Side-chain changes in a minibinder for a DUF1064 protein from Aquimarina

A tyrosine on a β-strand, with its broad aromatic ring and polar tip, was the most distinctive residue of the site examined here. The target was the DUF1064 domain-containing protein from Aquimarina, and the sequence used may represent only one domain of it. The binder was an 82-residue minibinder. All structures and effects described below came from computation, and none was measured in an experiment.

The target sequence was: MREDFALHYADRRAKERGYDAYRIVYREFVIPAMGSLKFQAYNELWLVTHIDWGLMVKSDYGRYDHWYTKEIRENAHEHGDRIEIVNTRKYQRKIRFLQVILKTNTDDGSKT

The starting binder sequence was: QKASVRVRLRDPNGNSKRYFIGPPTSEKGDTYTYNVSLDDGKSDSTLFSITVKASDALVSLLSEAKERLGYKIEEFEVPFVN

In silico complex, binder last:
């Protein structure tokens, strides 16, 4: 999804999920040829803002194959919990996320 | 009531600093004006002001900081405000 839309999406989704504060980090990953990367993203939302052709994103939130996405789904680019990014191509590929780190007033560091 | 924003920006020279964008200092119709300062624990000095439409305030604030200064956004935090 576009960055400007992803920023609005993140703000709305954080509030819908009952969080009242959040931090967003811009992330880019290079996935090795025929390789994969794994992440744990509990209490986070990862929003895909760019994905090279031939990458597959799998998470506890669902699966997103860039090759086969024909549907316009609001959360098709939202991932979380256990995340794996698989490169099916013989060349390195890039993916960019907004990493939304969710916080509550009980997480400390909020204003009073 | 809108929360303040703390943001880390990288300038064109590669220096990364934190900035504070406080609550609106004025409201005129559907626009809000915000002051931007360094978030470095020293006395608060306004570096510049941003005026944006309220309906898109978050996106407009970040876009204006990026476009006006040529900075890259590395991260930002939106704390809850009562």
């Amino acid at each position: 999804m576009r960055e400007d839309f992803a920023l609005h999406y993140a703000d709305r989704r954080a509030k819908e999920r009952g969080y009242d504060a959040y931090r967003i980090v811009y992330r880019e990953f290079v996935i090795p040829a025929m390789g994969s990367l794994k992440f744990q993203a509990y209490n986070e939302l990862w929003l895909v803002t760019h994905i090279d052709w031939g990458l597959m994103v799998k998470s506890d939130y669902g699966r997103y194959d860039h090759w086969y996405t024909k549907e316009i789904r609001e959360n098709a680019h939202e991932h979380g919990d256990r995340i794996e990014i698989v490169n099916t191509r013989k060349y390195q590929r890039k993916i960019r996320f907004l990493q939304v780190i969710l916080k509550t007033n009980t997480d400390d560091g909020s204003k009073t | 009531q809108k929360a303040s924003v703390r943001v880390r920006l990288r300038d064109p020279n590669g220096n990364s600093k934190r900035y504070f964008i406080g609550p609106p200092t004025s409201e005129k119709g559907d626009t809000y004006t915000y002051n931007v300062s360094l978030d470095d624990g020293k006395s608060d000095s306004t570096l510049f002001s941003i005026t944006v439409k309220a309906s898109d305030a978050l996106v407009s604030l970040l876009s204006e900081a990026k476009e006006r200064l040529g900075y890259k956004i590395e991260e930002f935090e939106v704390p809850f405000v009562n």

The tyrosine, Tyr22, belonged to a target strand running from Ala21 to Tyr26. The site also took in a helical face (Glu3, Asp4, Leu7, His8, Asp11, Ala14 and Lys15), the loop residues Tyr19 and Asp20, and a loop near the C-terminus that included Asp108 and Gly109. Each design carried a single binder mutation and was compared with the running best. Initially this was the starting design, which could not be placed on the target with confidence.

The first design, I73S, was predicted to bind more weakly than the start. It replaced a branched hydrophobic side chain in the binder's sixth strand with a small polar one. Neither version had a reliable position on the target, so contacts could not explain the difference.

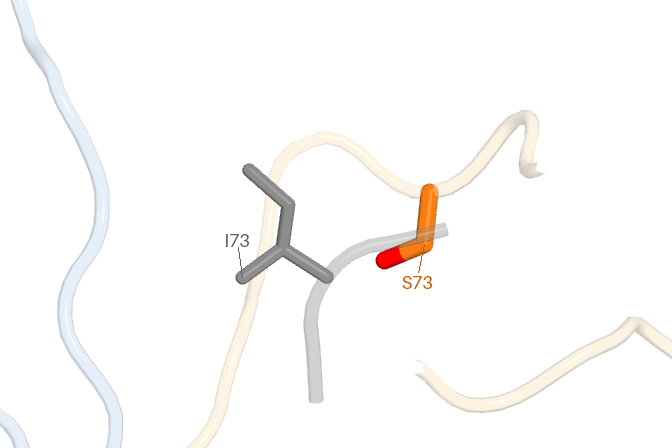
Close-up of I73S with the old binder laid onto the new pose and no target residue near enough to draw; in the close-ups the old side chain is gray, the new one orange and target residues blue. Only one of the repeated predictions is pictured each time, with dashes for its possible hydrogen bonds; the text counts only contacts that most of the models share.

For E75R, the predicted effect was negative. The mutation reversed a charge two residues further along the same strand. The binder's placement remained uncertain, and the loss could not be tied to any particular charge pairing.

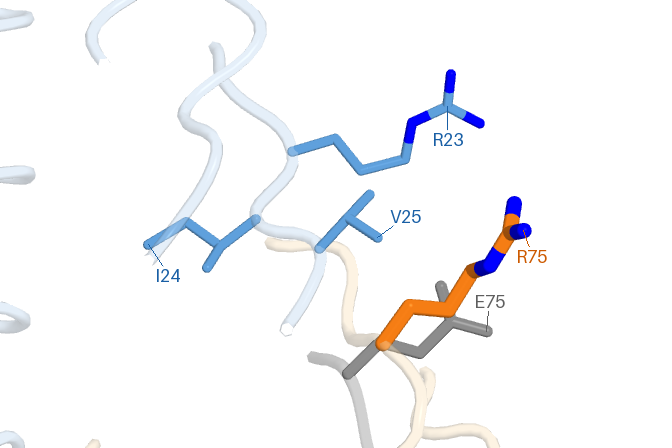
Close-up of E75R with target residues Arg23, Ile24 and Val25.

V78Q was inferior by the score. Valine favors β-strands, and a flexible polar glutamine may have suited the sixth strand less well, but there was no dependable model of the complex against which to check this.

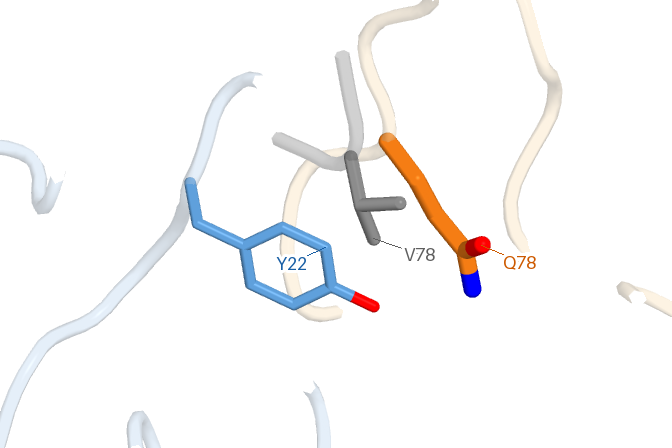
Close-up of V78Q with target residue Tyr22.

E77I left predicted binding about the same. Exchanging an acidic side chain in the sixth strand for a branched hydrophobic one did not settle the binder on the target, and the starting design remained the running best.

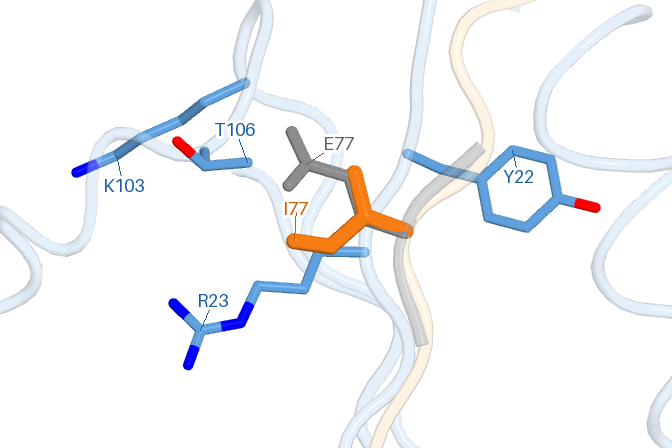
Close-up of E77I with target residues Tyr22, Arg23, Lys103 and Thr106.

E77F gave a predicted gain and became the running best. The binder now took up a defined position, with Phe77 lying against Ala21, Tyr22 and Arg23 of the target strand. Since isoleucine had not achieved this, hydrophobicity alone seemed insufficient. A broad, flat ring was probably better able to cover the small alanine and the long arginine side chain.

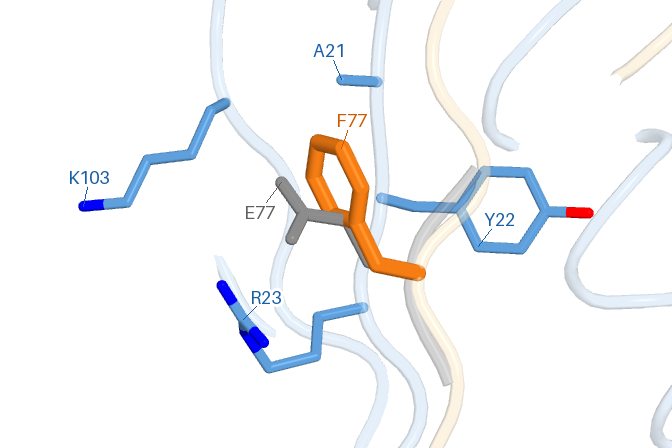
Close-up of E77F with target residues Ala21, Tyr22, Arg23 and Lys103.

With F76V, the design was expected to be a stronger binder, and the mutation was carried forward. Phe76, in the sixth strand, had touched the target's Leu7, Ile24 and Tyr26, whereas Val76 kept only the main-chain hydrogen bond to Ile24. Elsewhere, binder Val59 reached Asp4, Leu62 reached Leu7 and Glu75 reached Arg23, although Phe80 lost its main-chain bond to Asp20. The compact valine may have let the binder's first helix settle closer to the target helix.

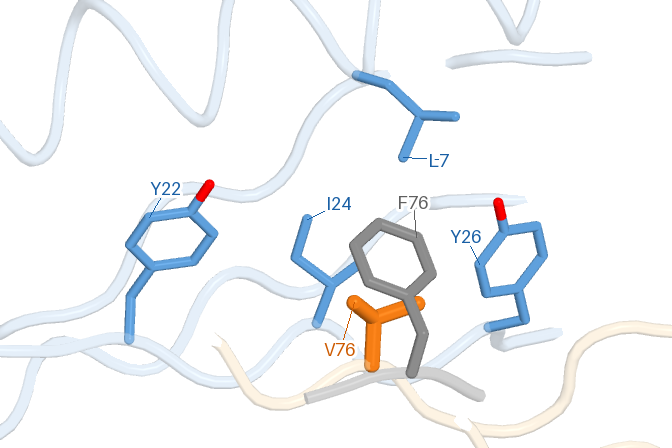
Close-up of F76V with target residues Leu7, Tyr22, Ile24 and Tyr26.

V78F produced a large predicted loss. Val78 had rested against the target's Tyr22 while their backbones hydrogen-bonded, and with phenylalanine there the binder could no longer be positioned reliably. The ring was probably too bulky for the space beside the tyrosine. Together with the glutamine result, this suggested a need for a small, strand-favoring residue.

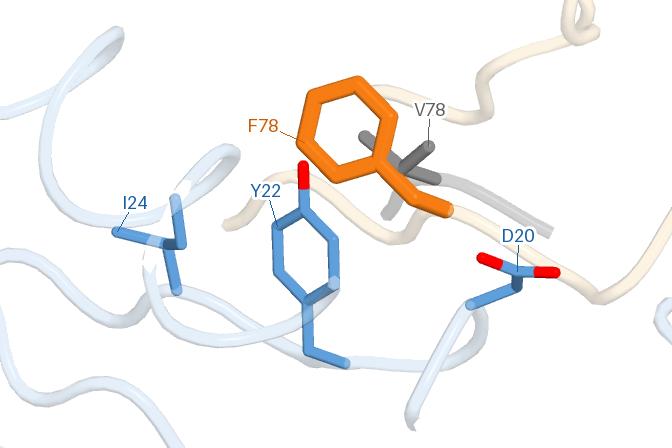
Close-up of V78F with target residues Asp20, Tyr22 and Ile24.

R18H was predicted to bind much more weakly. Arg18, in the binder's second strand, had hydrogen-bonded to the backbone of Gly109 in the target's C-terminal loop, while His18 made no lasting contact. The shorter, stiffer histidine presumably could not reach the loop, though one lost bond may not account for so large a drop.

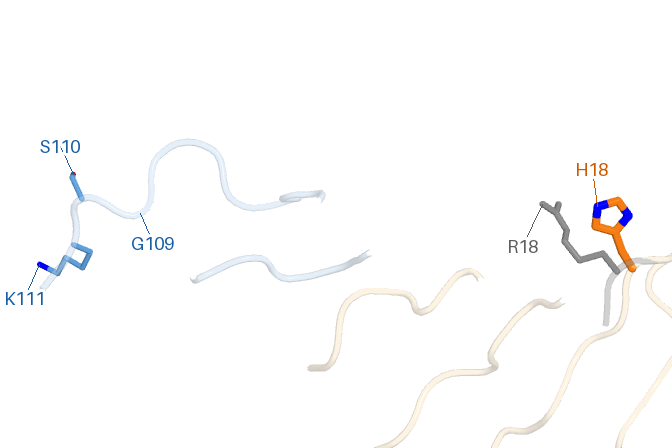
Close-up of R18H with target residues Gly109, Ser110 and Lys111.

V59P was superior by the score and became the running best. Near the start of the binder's first helix, Val59 had touched the target's Asp4 and His8, and Pro59 kept these contacts and added Leu7. The extra contact was not necessarily the cause. Proline is well tolerated in a helix's first turn, whereas β-branched valine is a poor helix former, so removing valine may itself have helped.

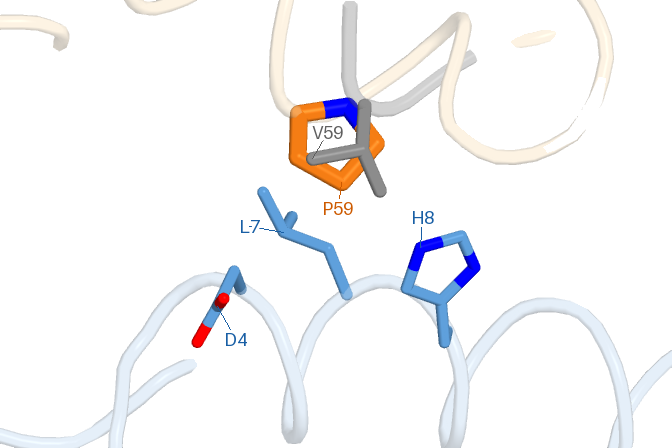
Close-up of V59P with target residues Asp4, Leu7 and His8.

The predicted effect of F77I was strongly negative. In the running best, Phe77 spanned the target's Arg23 and Asp108, but Ile77 reached only Arg23. Binder Glu75 also lost touch with Val25, and the return of the main-chain bond between Phe80 and the target's Asp20 did not compensate. This supported the inference that position 77 needed the breadth of a ring.

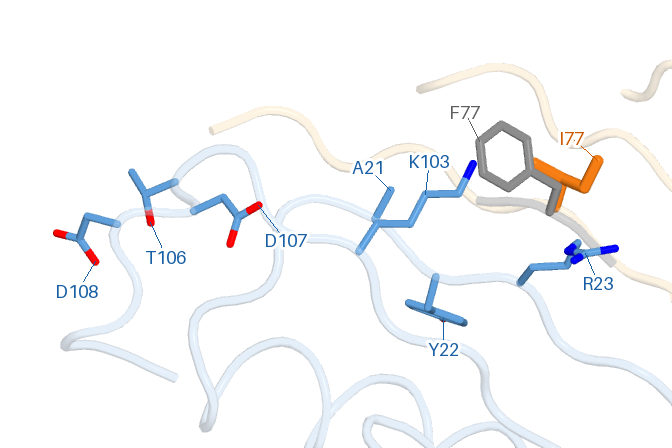
Close-up of F77I with target residues Ala21, Tyr22, Arg23, Lys103, Thr106, Asp107 and Asp108.

L62W was far inferior by the score. Leu62, on the binder's first helix, had made a hydrophobic contact with the target's Leu7, and with tryptophan the model lost its well-defined binding position. The large indole most likely did not fit between the two helices.

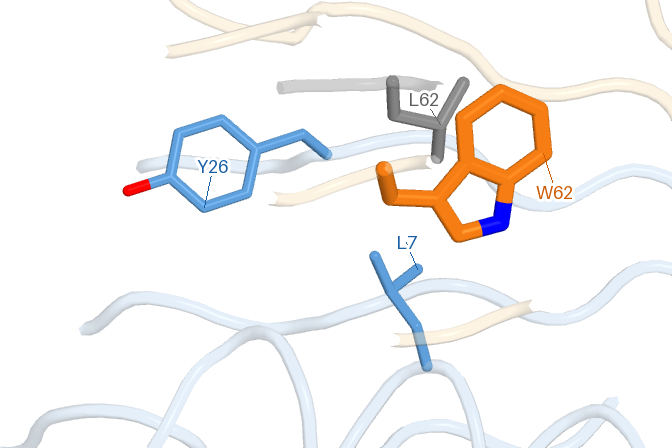
Close-up of L62W with target residues Leu7 and Tyr26.

P79K brought a large predicted gain and was carried forward. Pro79, in the sixth strand, had only grazed the target's Asp20 and Ala21, while Lys79 lay against Ala21. The greater change was next door, where binder Phe80 gained contacts with Asp11, Ala14 and Lys15 on the target helix as Val81 gave up its own with Lys15 and Asp20. Proline restricts the backbone and lacks an amide hydrogen, so its removal probably freed the end of the strand to seat Phe80. No salt bridge to the lysine appeared.

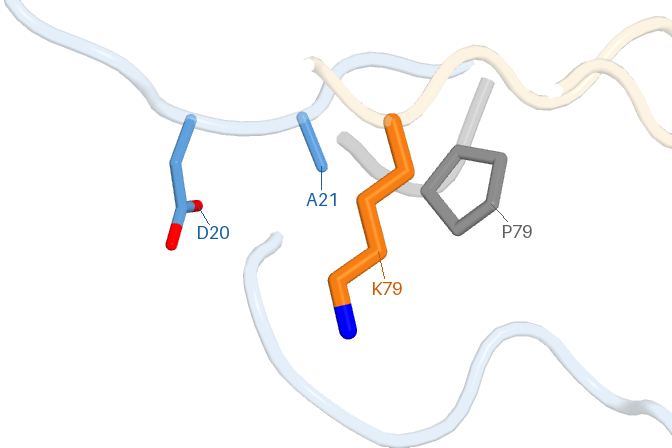
Close-up of P79K with target residues Asp20 and Ala21.

S45D made no appreciable difference to predicted binding and was not kept. Neither serine nor aspartate in this binder loop engaged the target consistently. The contact between binder Phe77 and target Arg23 dropped out of the model, without evident cost.

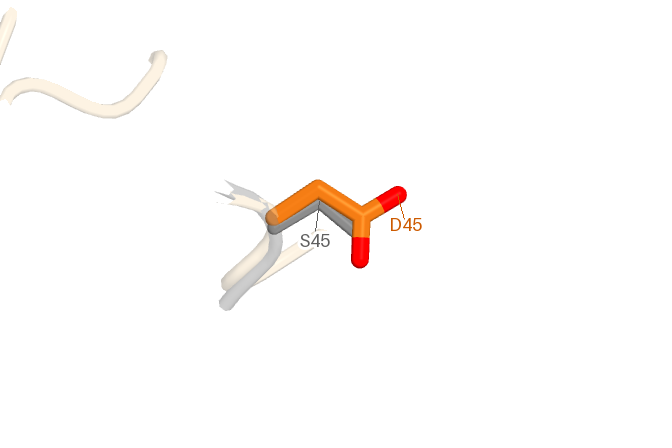
Close-up of S45D, with no target residue near enough to draw.

P59A was level with the running best by the score. Ala59 retained the contacts with the target's Asp4 and Leu7 but not His8, which also lost its hydrogen bond from binder Asp56, while Phe77 picked up the target's Thr106. Proline stayed in place, although its ring appeared to be dispensable.

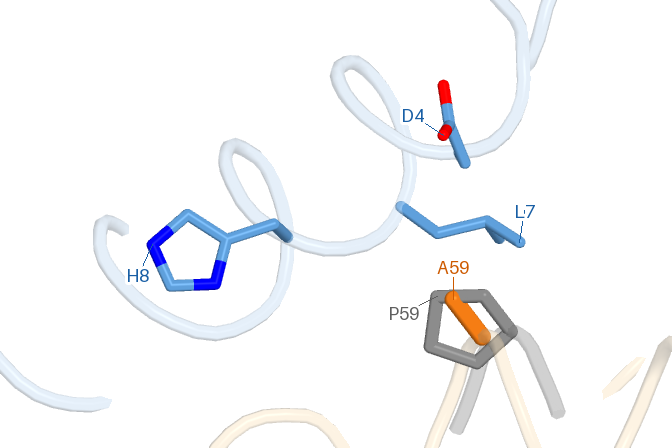
Close-up of P59A with target residues Asp4, Leu7 and His8.

For L58A, the predicted effect was neutral. Leu58, in the first helix, had leaned on the target's Leu7, whereas Ala58 only brushed Asp11 and Tyr22. Binder Asp56 exchanged its hydrogen bond to His8 for a salt bridge with Lys15, at the price of approaching the like-charged Asp11. Pro59 moved from Asp4 to Asp11, and Arg18 lost its bond to Gly109. The helix seemed able to shift along the target with gains and losses in balance, and leucine was retained.

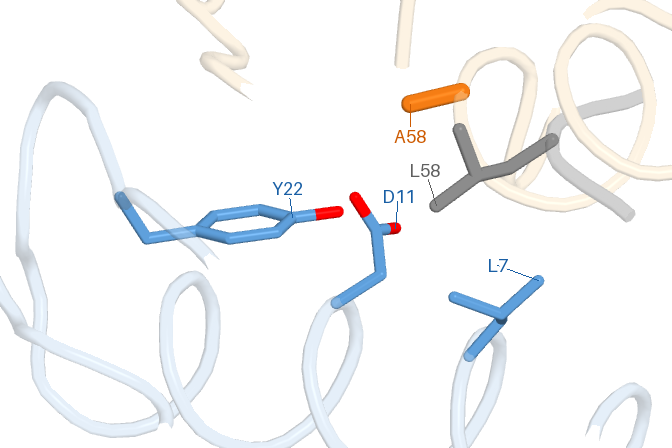
Close-up of L58A with target residues Leu7, Asp11 and Tyr22.

R18Q was predicted to bind about as tightly as the running best and was not adopted. Gln18 preserved the hydrogen bond to the target's Gly109 backbone, giving up arginine's packing there but also its unfavorable proximity to target Arg23. Binder Arg6 gained a bond to Gly109, and Phe77 traded Asp108 for Thr106. Set beside histidine, this suggested that a flexible hydrogen-bond donor mattered more at position 18 than a positive charge.

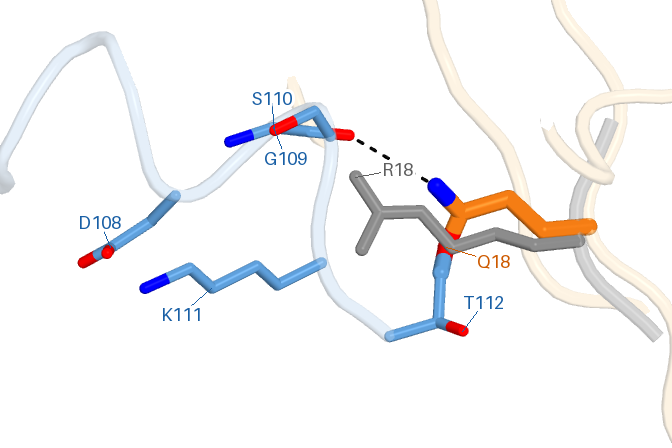
Close-up of R18Q with target residues Asp108, Gly109, Ser110, Lys111 and Thr112.

With V76Q, the design was expected to be a much weaker binder. Gln76 kept the main-chain bond to the target's Ile24, added side-chain contacts with Ile24 and Tyr26, and hydrogen-bonded to Tyr26, while Phe77 gained Lys103. However, binder Leu58 lost Leu7 and Arg18 lost its bond to Gly109. Both glutamine and phenylalanine had thus touched more of the target than valine and fared worse, perhaps because a longer side chain here disturbed the seating of the rest of the binder.

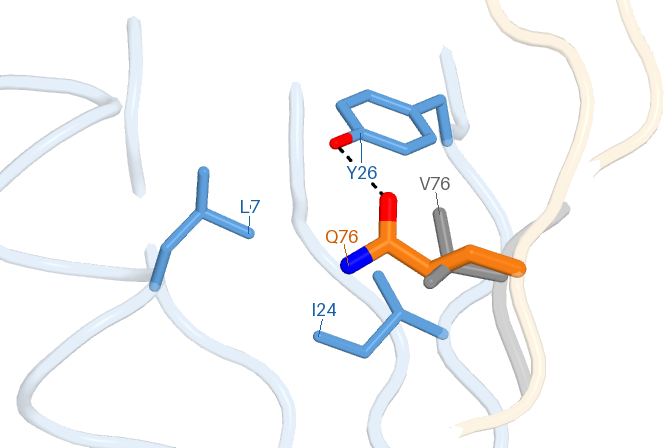
Close-up of V76Q with target residues Leu7, Ile24 and Tyr26.

P59S yielded neither a clear predicted gain nor a loss, and proline was kept. Ser59 touched only the target's Asp4, losing Leu7 and His8, and the hydrogen bond from binder Asp56 to His8 disappeared. That these losses were tolerated suggested that the earlier gain at this position owed more to replacing valine than to proline's contacts.

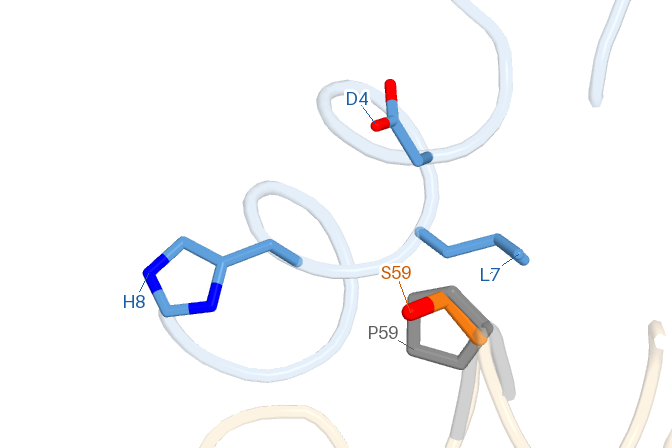
Close-up of P59S with target residues Asp4, Leu7 and His8.

R8Q left predicted binding essentially unchanged and was not carried forward. Arg8, in the binder's first strand, had only skimmed the target's Thr112, and Gln8 made no persistent contact. The position appeared to lie at the margin of the interface.

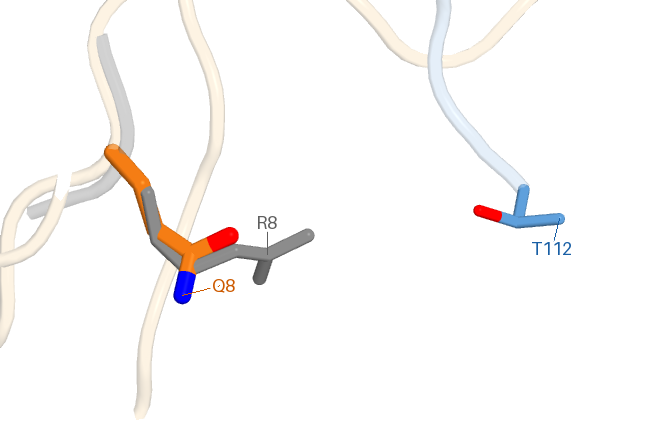
Close-up of R8Q with target residue Thr112.

The best design overall was the one obtained with P79K, which combined E77F, F76V, V59P and P79K. It was predicted to bind far more tightly than the start, and its interface was modelled with confidence.

Its sequence was: QKASVRVRLRDPNGNSKRYFIGPPTSEKGDTYTYNVSLDDGKSDSTLFSITVKASDALPSLLSEAKERLGYKIEEVFVKFVN

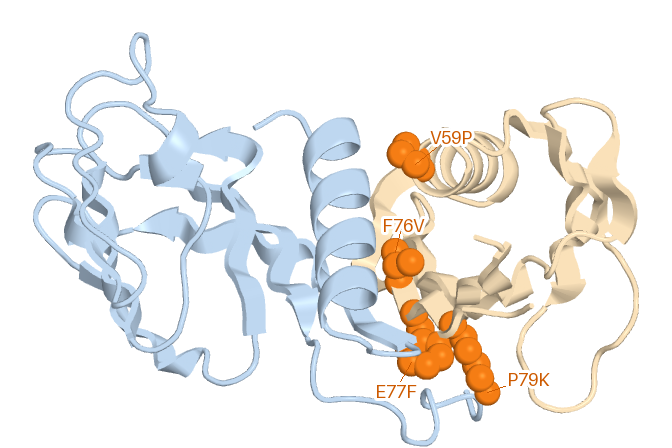
The whole final complex, with the target in pale blue, the binder in pale orange and the side chains that differ from the start as orange spheres.

Against this target, the predictions favored a binder strand paired with the target's own, with main-chain hydrogen bonds from binder Glu74, Val76, Val78 and Phe80 to Tyr26, Ile24, Tyr22 and Asp20, respectively. Along that strand they favored compact valines at 76 and 78, an aromatic ring at 77 over Ala21, Arg23 and Asp108, and lysine over proline at 79. In the final model Phe80 lay among the target's Asp11, Ala14, Lys15, Tyr19, Asp20 and Tyr22, although no substitution tested it directly. Ile73 met Tyr26 and Glu75 formed a salt bridge with Arg23, consistent with the early predicted losses on replacing them.

Around this core, the predictions favored leucine at binder position 62 against the target's Leu7, a small residue or proline at 59, and a flexible donor such as arginine or glutamine at 18, facing Gly109. Positions 8, 45 and 58 tolerated the changes tried. The choices to avoid, by the same predictions, were phenylalanine or glutamine at 76 and 78, tryptophan at 62, histidine at 18, loss of the ring at 77, and proline within the pairing strand.